The target was an acyl carrier protein from Actinomycetes, a member of a family that ferries growing acyl chains between enzymes. The binding site spanned helices and neighbouring loops, mixing hydrophobic patches with polar and charged side chains.

Target sequence: MPVESRDTVVKEVTRYIQDELLNGDRSAGLTTGTPLLGWGILNSIDTARLVGFIRERFGVRVPPGHIVEKHFKNIECIADLVVALSEAGARTEPARGET

Starting 84-residue minibinder: SEEFVKRILKEELSKLESLFKKDGLYLDSPYIEYEEYKNLGVLYAVFKDEDGEKLYINIAAEVDEEDPDEYELNSKIVSDEDNQ

All structures and binding effects here were predicted by computation, not measured in a laboratory.

At the start, the binder's first helix lay against the target's Ser44, Ile45, Ala48, Arg49 and Arg55. Its strands covered the target's Pro64 and Ile67 and also reached Ser44 and Thr47.

## Mutant 1: positions 36, 76 and 79

Glu36 to Asp, Lys76 to Arg and Ser79 to Asp, compared with the starting design, were predicted to preserve affinity. Position 36 made no lasting target contact, and Arg76 kept the lysine's backbone hydrogen bond to target Ser44. Asp79 newly touched target Val68, without evident benefit. The starting design remained the running best.

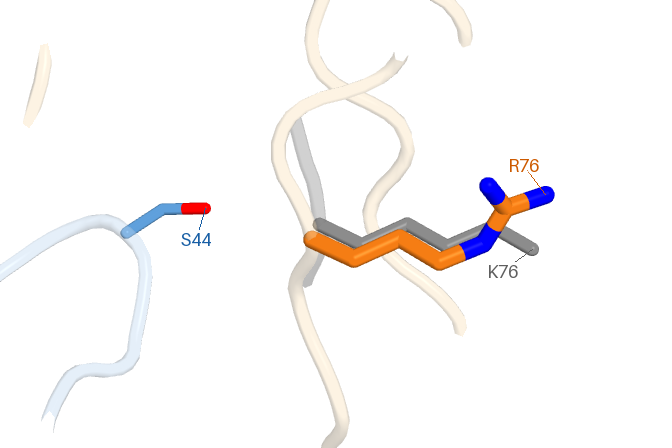
Lys76 to Arg beside target Ser44, with the old side chain in gray, the new one in orange and the target in blue. These views use one predicted model apiece and draw its polar contacts as dashes; the text follows the consensus of the predictions, so the two can differ.

## Mutant 2: positions 53 and 76

Glu53 to Asp with Lys76 to Arg appeared to have no effect on modelled binding. The shorter Asp53 still rested on target Pro64 but lost the hydrogen bond to the backbone of target Gly65. Arg76 again made only its backbone bond. Neither substitution was kept.

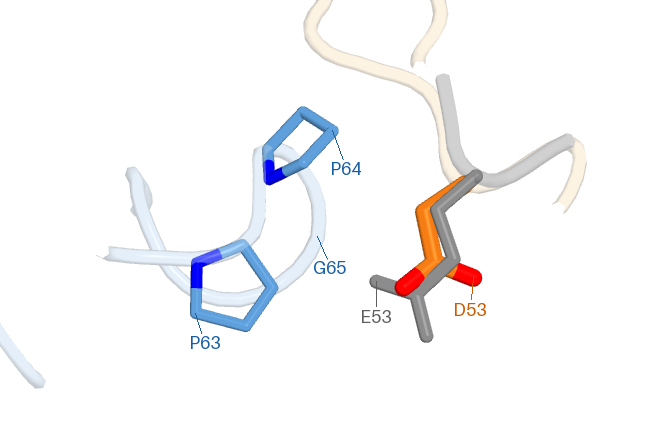
Glu53 to Asp beside target Pro63, Pro64 and Gly65.

## Mutant 3: position 16

Against the running best, Leu16 to Phe was predicted to leave binding about unchanged, and it was set aside. The ring covered target Ser44 and Ile45 as leucine had. Binder Glu12 and Ile57 lost their contacts with that patch, suggesting that the extra bulk was accommodated by small rearrangements.

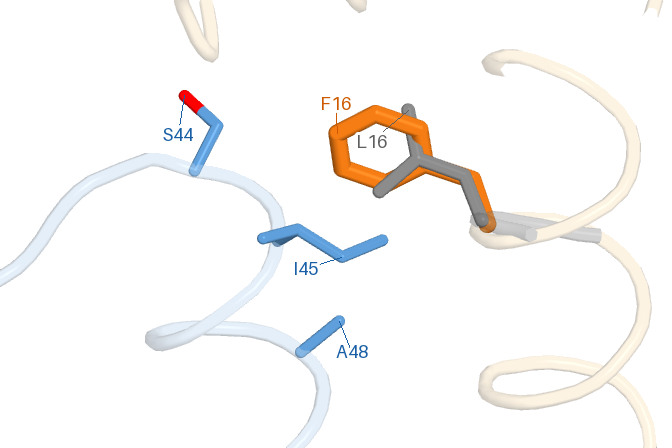
Leu16 to Phe beside target Ser44, Ile45 and Ala48.

## Mutant 4: positions 4, 55 and 58

With Phe4 to Leu, Leu55 to Ala and Asn58 to Arg, affinity was expected to increase. Only position 55, on the fourth strand, steadily touched the target, and alanine still met Pro64 and Ile67 there. Binder Phe20 now reached target Ile67 and binder Ile77 reached target Val68, while binder Lys15 left target Ile45. The smaller side chain may have let its neighbours settle closer, though this mutant could not separate the three substitutions. All were carried forward.

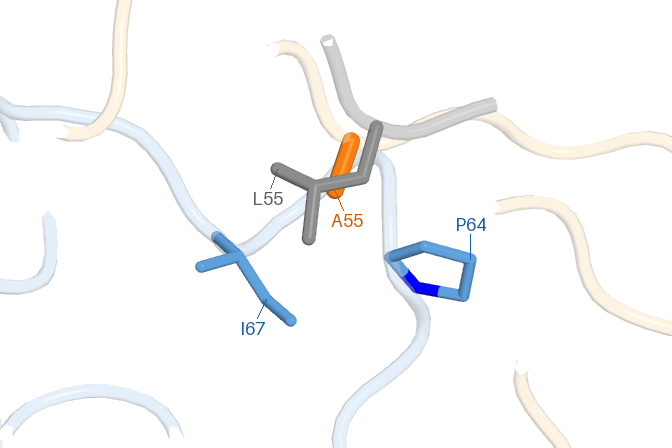
Leu55 to Ala beside target Pro64 and Ile67.

## Mutant 5: position 16

Carrying Leu16 to Ile, the binder was predicted to bind like the running best. Isoleucine offered similar hydrophobic cover for target Ser44 and Ile45, and binder Lys15 returned to Ile45. Leucine was retained.

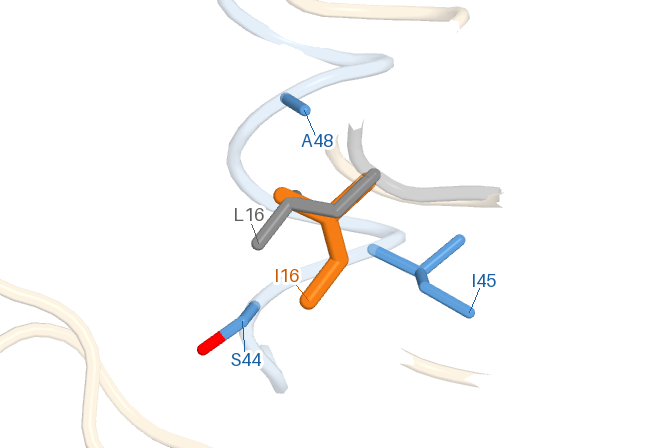
Leu16 to Ile beside target Ser44, Ile45 and Ala48.

## Mutant 6: position 55

Ala55 to Leu, compared with the running best, was predicted to reduce affinity. Leucine still touched target Pro64 and Ile67, but binder Phe20 lost target Ile67 and binder Ile77 lost target Val68. This reversal isolated position 55 and supported the idea that alanine made room for its neighbours to pack. Ala55 stayed.

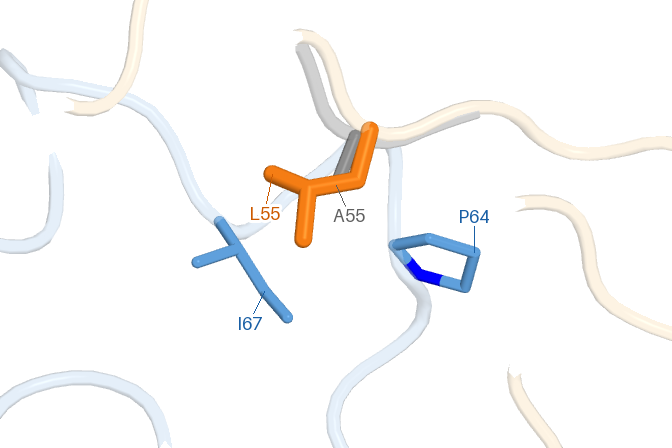
Ala55 to Leu beside target Pro64 and Ile67.

## Mutant 7: positions 42 and 79

Val42 to Thr with Ser79 to Asp appeared to improve computed binding, and both joined the running best. Position 42 had no persistent target contact before or after. Ser79 had none either, but Asp79 hydrogen-bonded from its loop to the backbone of target Glu69, a bond absent in mutant 1. That may have outweighed the repulsion between the two acids, although a contribution from Thr42 could not be excluded.

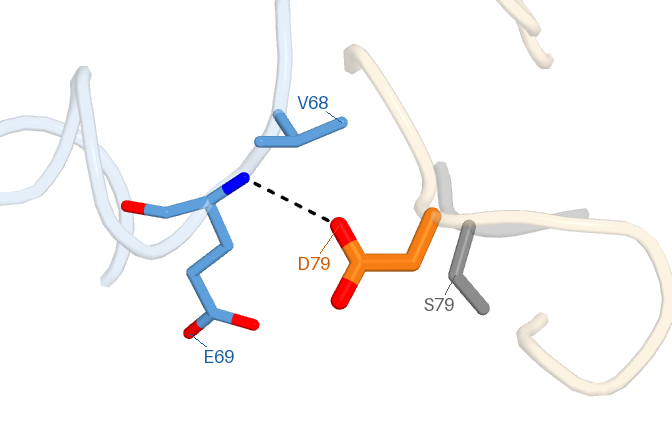
Ser79 to Asp beside target Val68 and Glu69.

## Mutant 8: positions 49, 55 and 79

Against the running best, Asp49 to Leu, Ala55 to Glu and Asp79 to Tyr were predicted to make a far poorer binder, and were discarded. The mutant could not be placed reliably, so only the old contacts offered clues. Leu49 could not keep the salt bridge to target Arg61, Glu55 would bring charge against hydrophobic target Pro64 and Ile67, and Tyr79 replaced the side chain bonded to target Glu69. Any of these might have hurt.

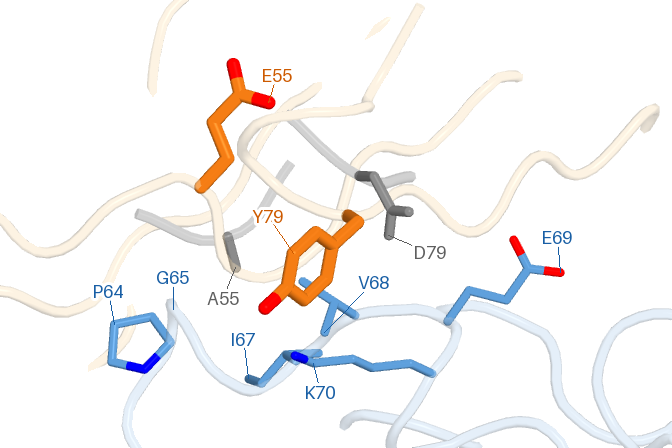
Asp79 to Tyr and Ala55 to Glu, laid onto the earlier design's pose, near target Pro64, Ile67, Val68 and Glu69.

## Mutant 9: positions 20 and 75

With Phe20 to Val and Ser75 to Tyr, affinity was expected to fall sharply, and neither was kept. No trustworthy arrangement of the complex emerged. Valine may have been too short to span target Ala48 and Ile67 as Phe20 had, and tyrosine may have been too bulky where Ser75 had hydrogen-bonded to target Ser44.

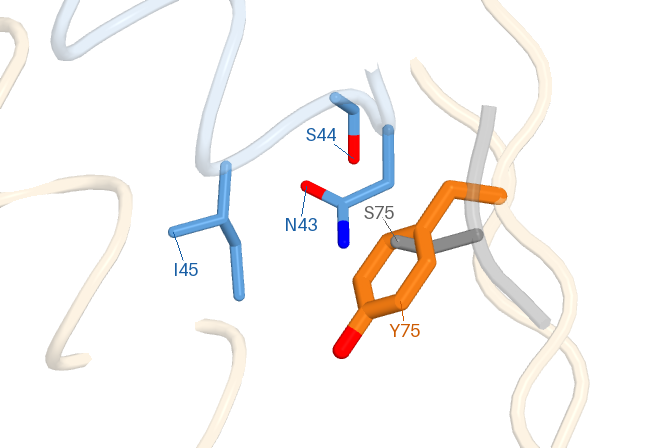
Ser75 to Tyr beside target Asn43, Ser44 and Ile45.

## Mutant 10: position 16

Carrying Leu16 to Lys, the binder was predicted to bind far worse than the running best, and its placement became uncertain. Leucine, isoleucine and phenylalanine had all fitted against target Ser44 and Ile45, so the likely problem was burying a charge there. Leu16 remained.

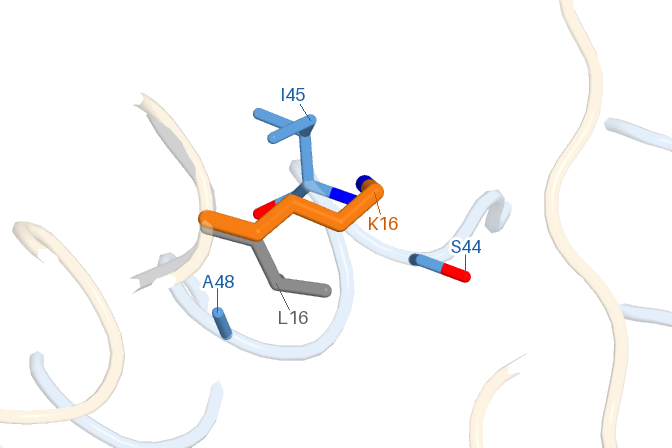
Leu16 to Lys, laid onto the earlier design's pose, beside target Ser44, Ile45 and Ala48.

## Mutant 11: position 25

Leu25 to Lys, compared with the running best, was predicted to reduce affinity greatly, and it was dropped. This loop leucine had leaned on target Pro64. The mutant gave no dependable complex, but a charged side chain was plausibly a poor partner for proline's nonpolar ring.

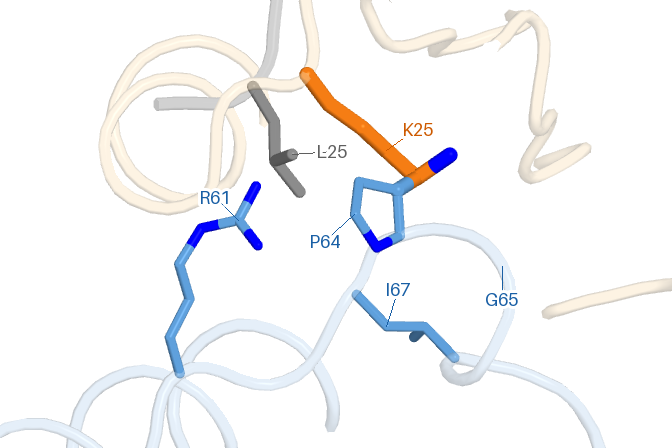
Leu25 to Lys beside target Arg61, Pro64, Gly65 and Ile67.

## Mutant 12: position 76

Lys76 to Arg appeared to improve modelled binding and was carried forward. On the fifth strand, Arg76 kept the backbone hydrogen bond to target Ser44 and added a salt bridge with target Glu69, although binder Ser75 lost its backbone-to-backbone bond with Ser44. Arginine's longer reach and broad charged tip probably enabled the bridge. It had not formed in mutants 1 and 2, so the benefit seemed to depend on the surrounding sequence.

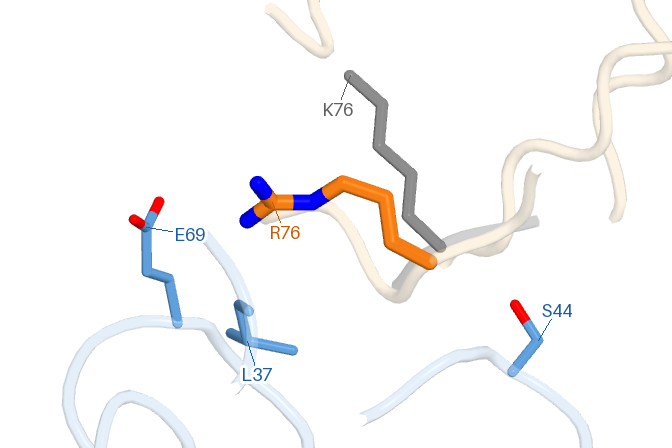
Lys76 to Arg beside target Leu37, Ser44 and Glu69.

## Mutant 13: positions 12 and 53

Against the running best, Glu12 to Lys with Glu53 to Asp was predicted to yield a poorer binder, and neither was adopted. Lys12 only grazed target Ile45, where glutamate had packed, and binder Arg76 lost its backbone bond to target Ser44. Asp53 kept the contacts with target Pro64 and Gly65. That pointed toward position 12 without proving it responsible.

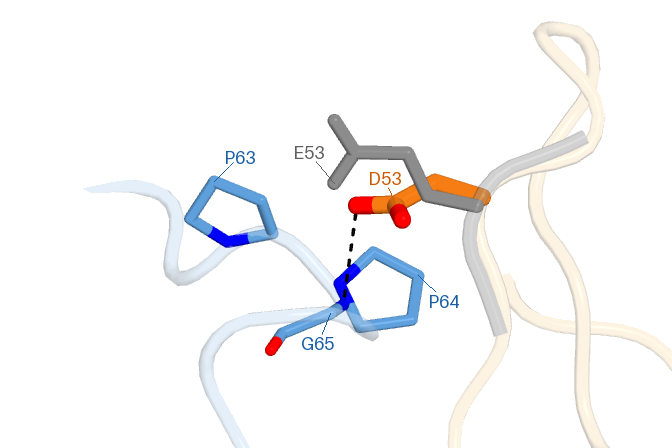
Glu53 to Asp beside target Pro63, Pro64 and Gly65.

## Mutant 14: positions 16 and 79

With Leu16 to Phe and Asp79 to Asn, affinity was expected to drop steeply, and the pair was rejected. Phe16 still covered target Ser44 and Ile45, but Asn79 lost the hydrogen bond and merely brushed target Val68 and Glu69. Binder Ala55 slipped off target Ile67, and binder Ile77 off target Leu37 and Phe72. Asparagine is a weaker hydrogen-bond acceptor than aspartate, which may have loosened this edge. Phe16, though tolerated earlier, might also have suited this version of the interface less well.

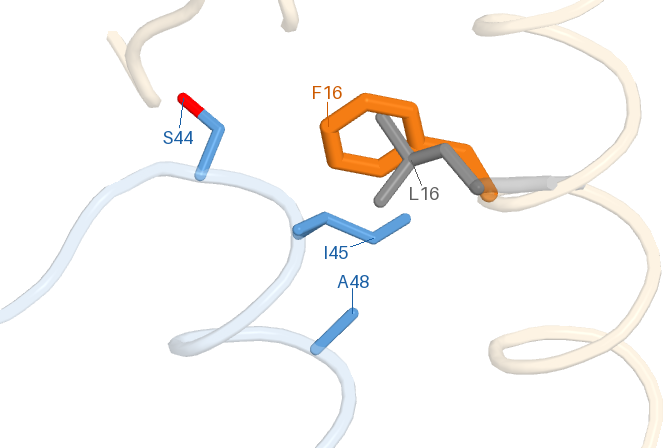
Leu16 to Phe beside target Ser44, Ile45 and Ala48.

## Mutant 15: positions 12, 25 and 78

Carrying Glu12 to Gln, Leu25 to Ile and Val78 to Ile, the binder was predicted to bind like the running best. Ile25 preserved the hydrophobic contact with target Pro64, and position 78 stayed out of the interface. Gln12 only skimmed target Ile45, suggesting that a weaker contact there did not by itself explain mutant 13. None of the three was kept.

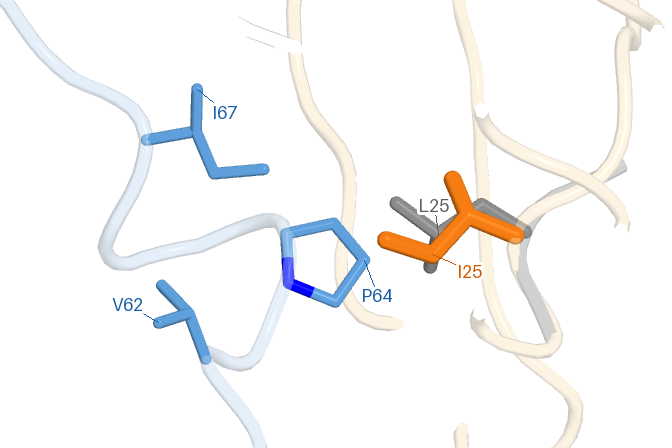
Leu25 to Ile beside target Val62, Pro64 and Ile67.

## Mutant 16: position 50

Glu50 to Lys, compared with the running best, was predicted to preserve affinity, and it was not retained. Neither side chain engaged the target from this loop. Binder Glu53 lost its hydrogen bond to target Gly65, which seemed dispensable, as in mutant 2.

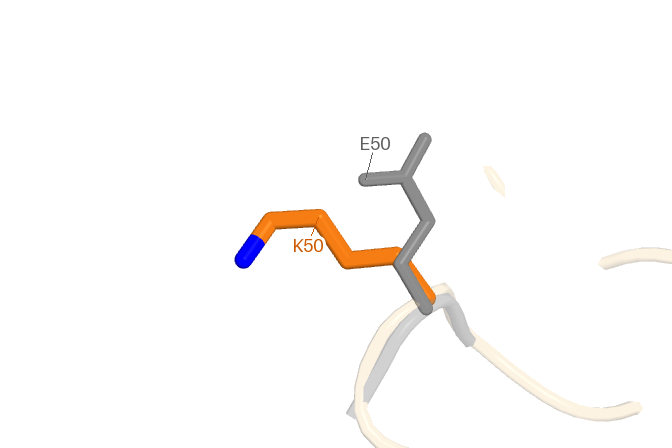
Glu50 to Lys, with no target residue close enough to be drawn.

## The final design

The overall best was mutant 12, with a confidently modelled interface and far better predicted binding than the start. It carried Phe4 to Leu, Val42 to Thr, Leu55 to Ala, Asn58 to Arg, Lys76 to Arg and Ser79 to Asp.

Final sequence: SEELVKRILKEELSKLESLFKKDGLYLDSPYIEYEEYKNLGTLYAVFKDEDGEKAYIRIAAEVDEEDPDEYELNSRIVDDEDNQ

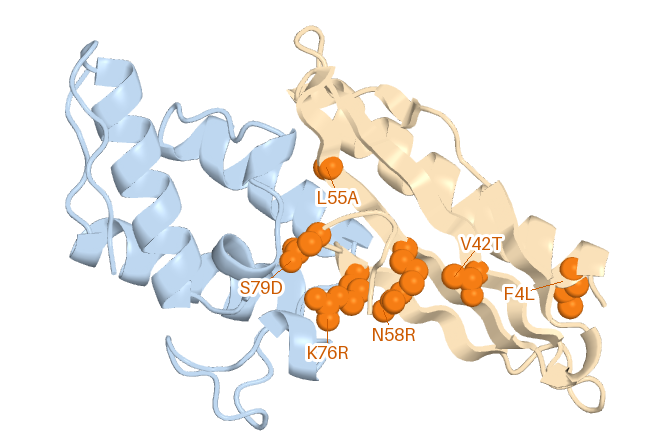
The final complex, with the target in pale blue, the binder in pale orange and the side chains that differ from the start as orange spheres.

## What this target wanted

The predictions favored hydrophobic binder residues over the target's nonpolar patches: leucine or isoleucine at 16 against target Ile45 and at 25 against target Pro64. At 55 they favored alanine over leucine, apparently letting binder Phe20 and Ile77 reach target Ile67 and Val68. Binder Leu19, Asp23, Ile57 and Ile77 also carried the interface, but were never varied.

Around that core, the favored design had a small, hydrogen-bonding Ser75 beside target Ser44, with Arg76 and Asp79 engaging the side chain and backbone of target Glu69, respectively. The predictions argued clearly against lysine at binder positions 16 and 25. More tentatively, because these substitutions came in groups, they discouraged charge at 55, a smaller residue at 20, bulk at 75, lysine at 12, and giving up the aspartate at 49 or 79.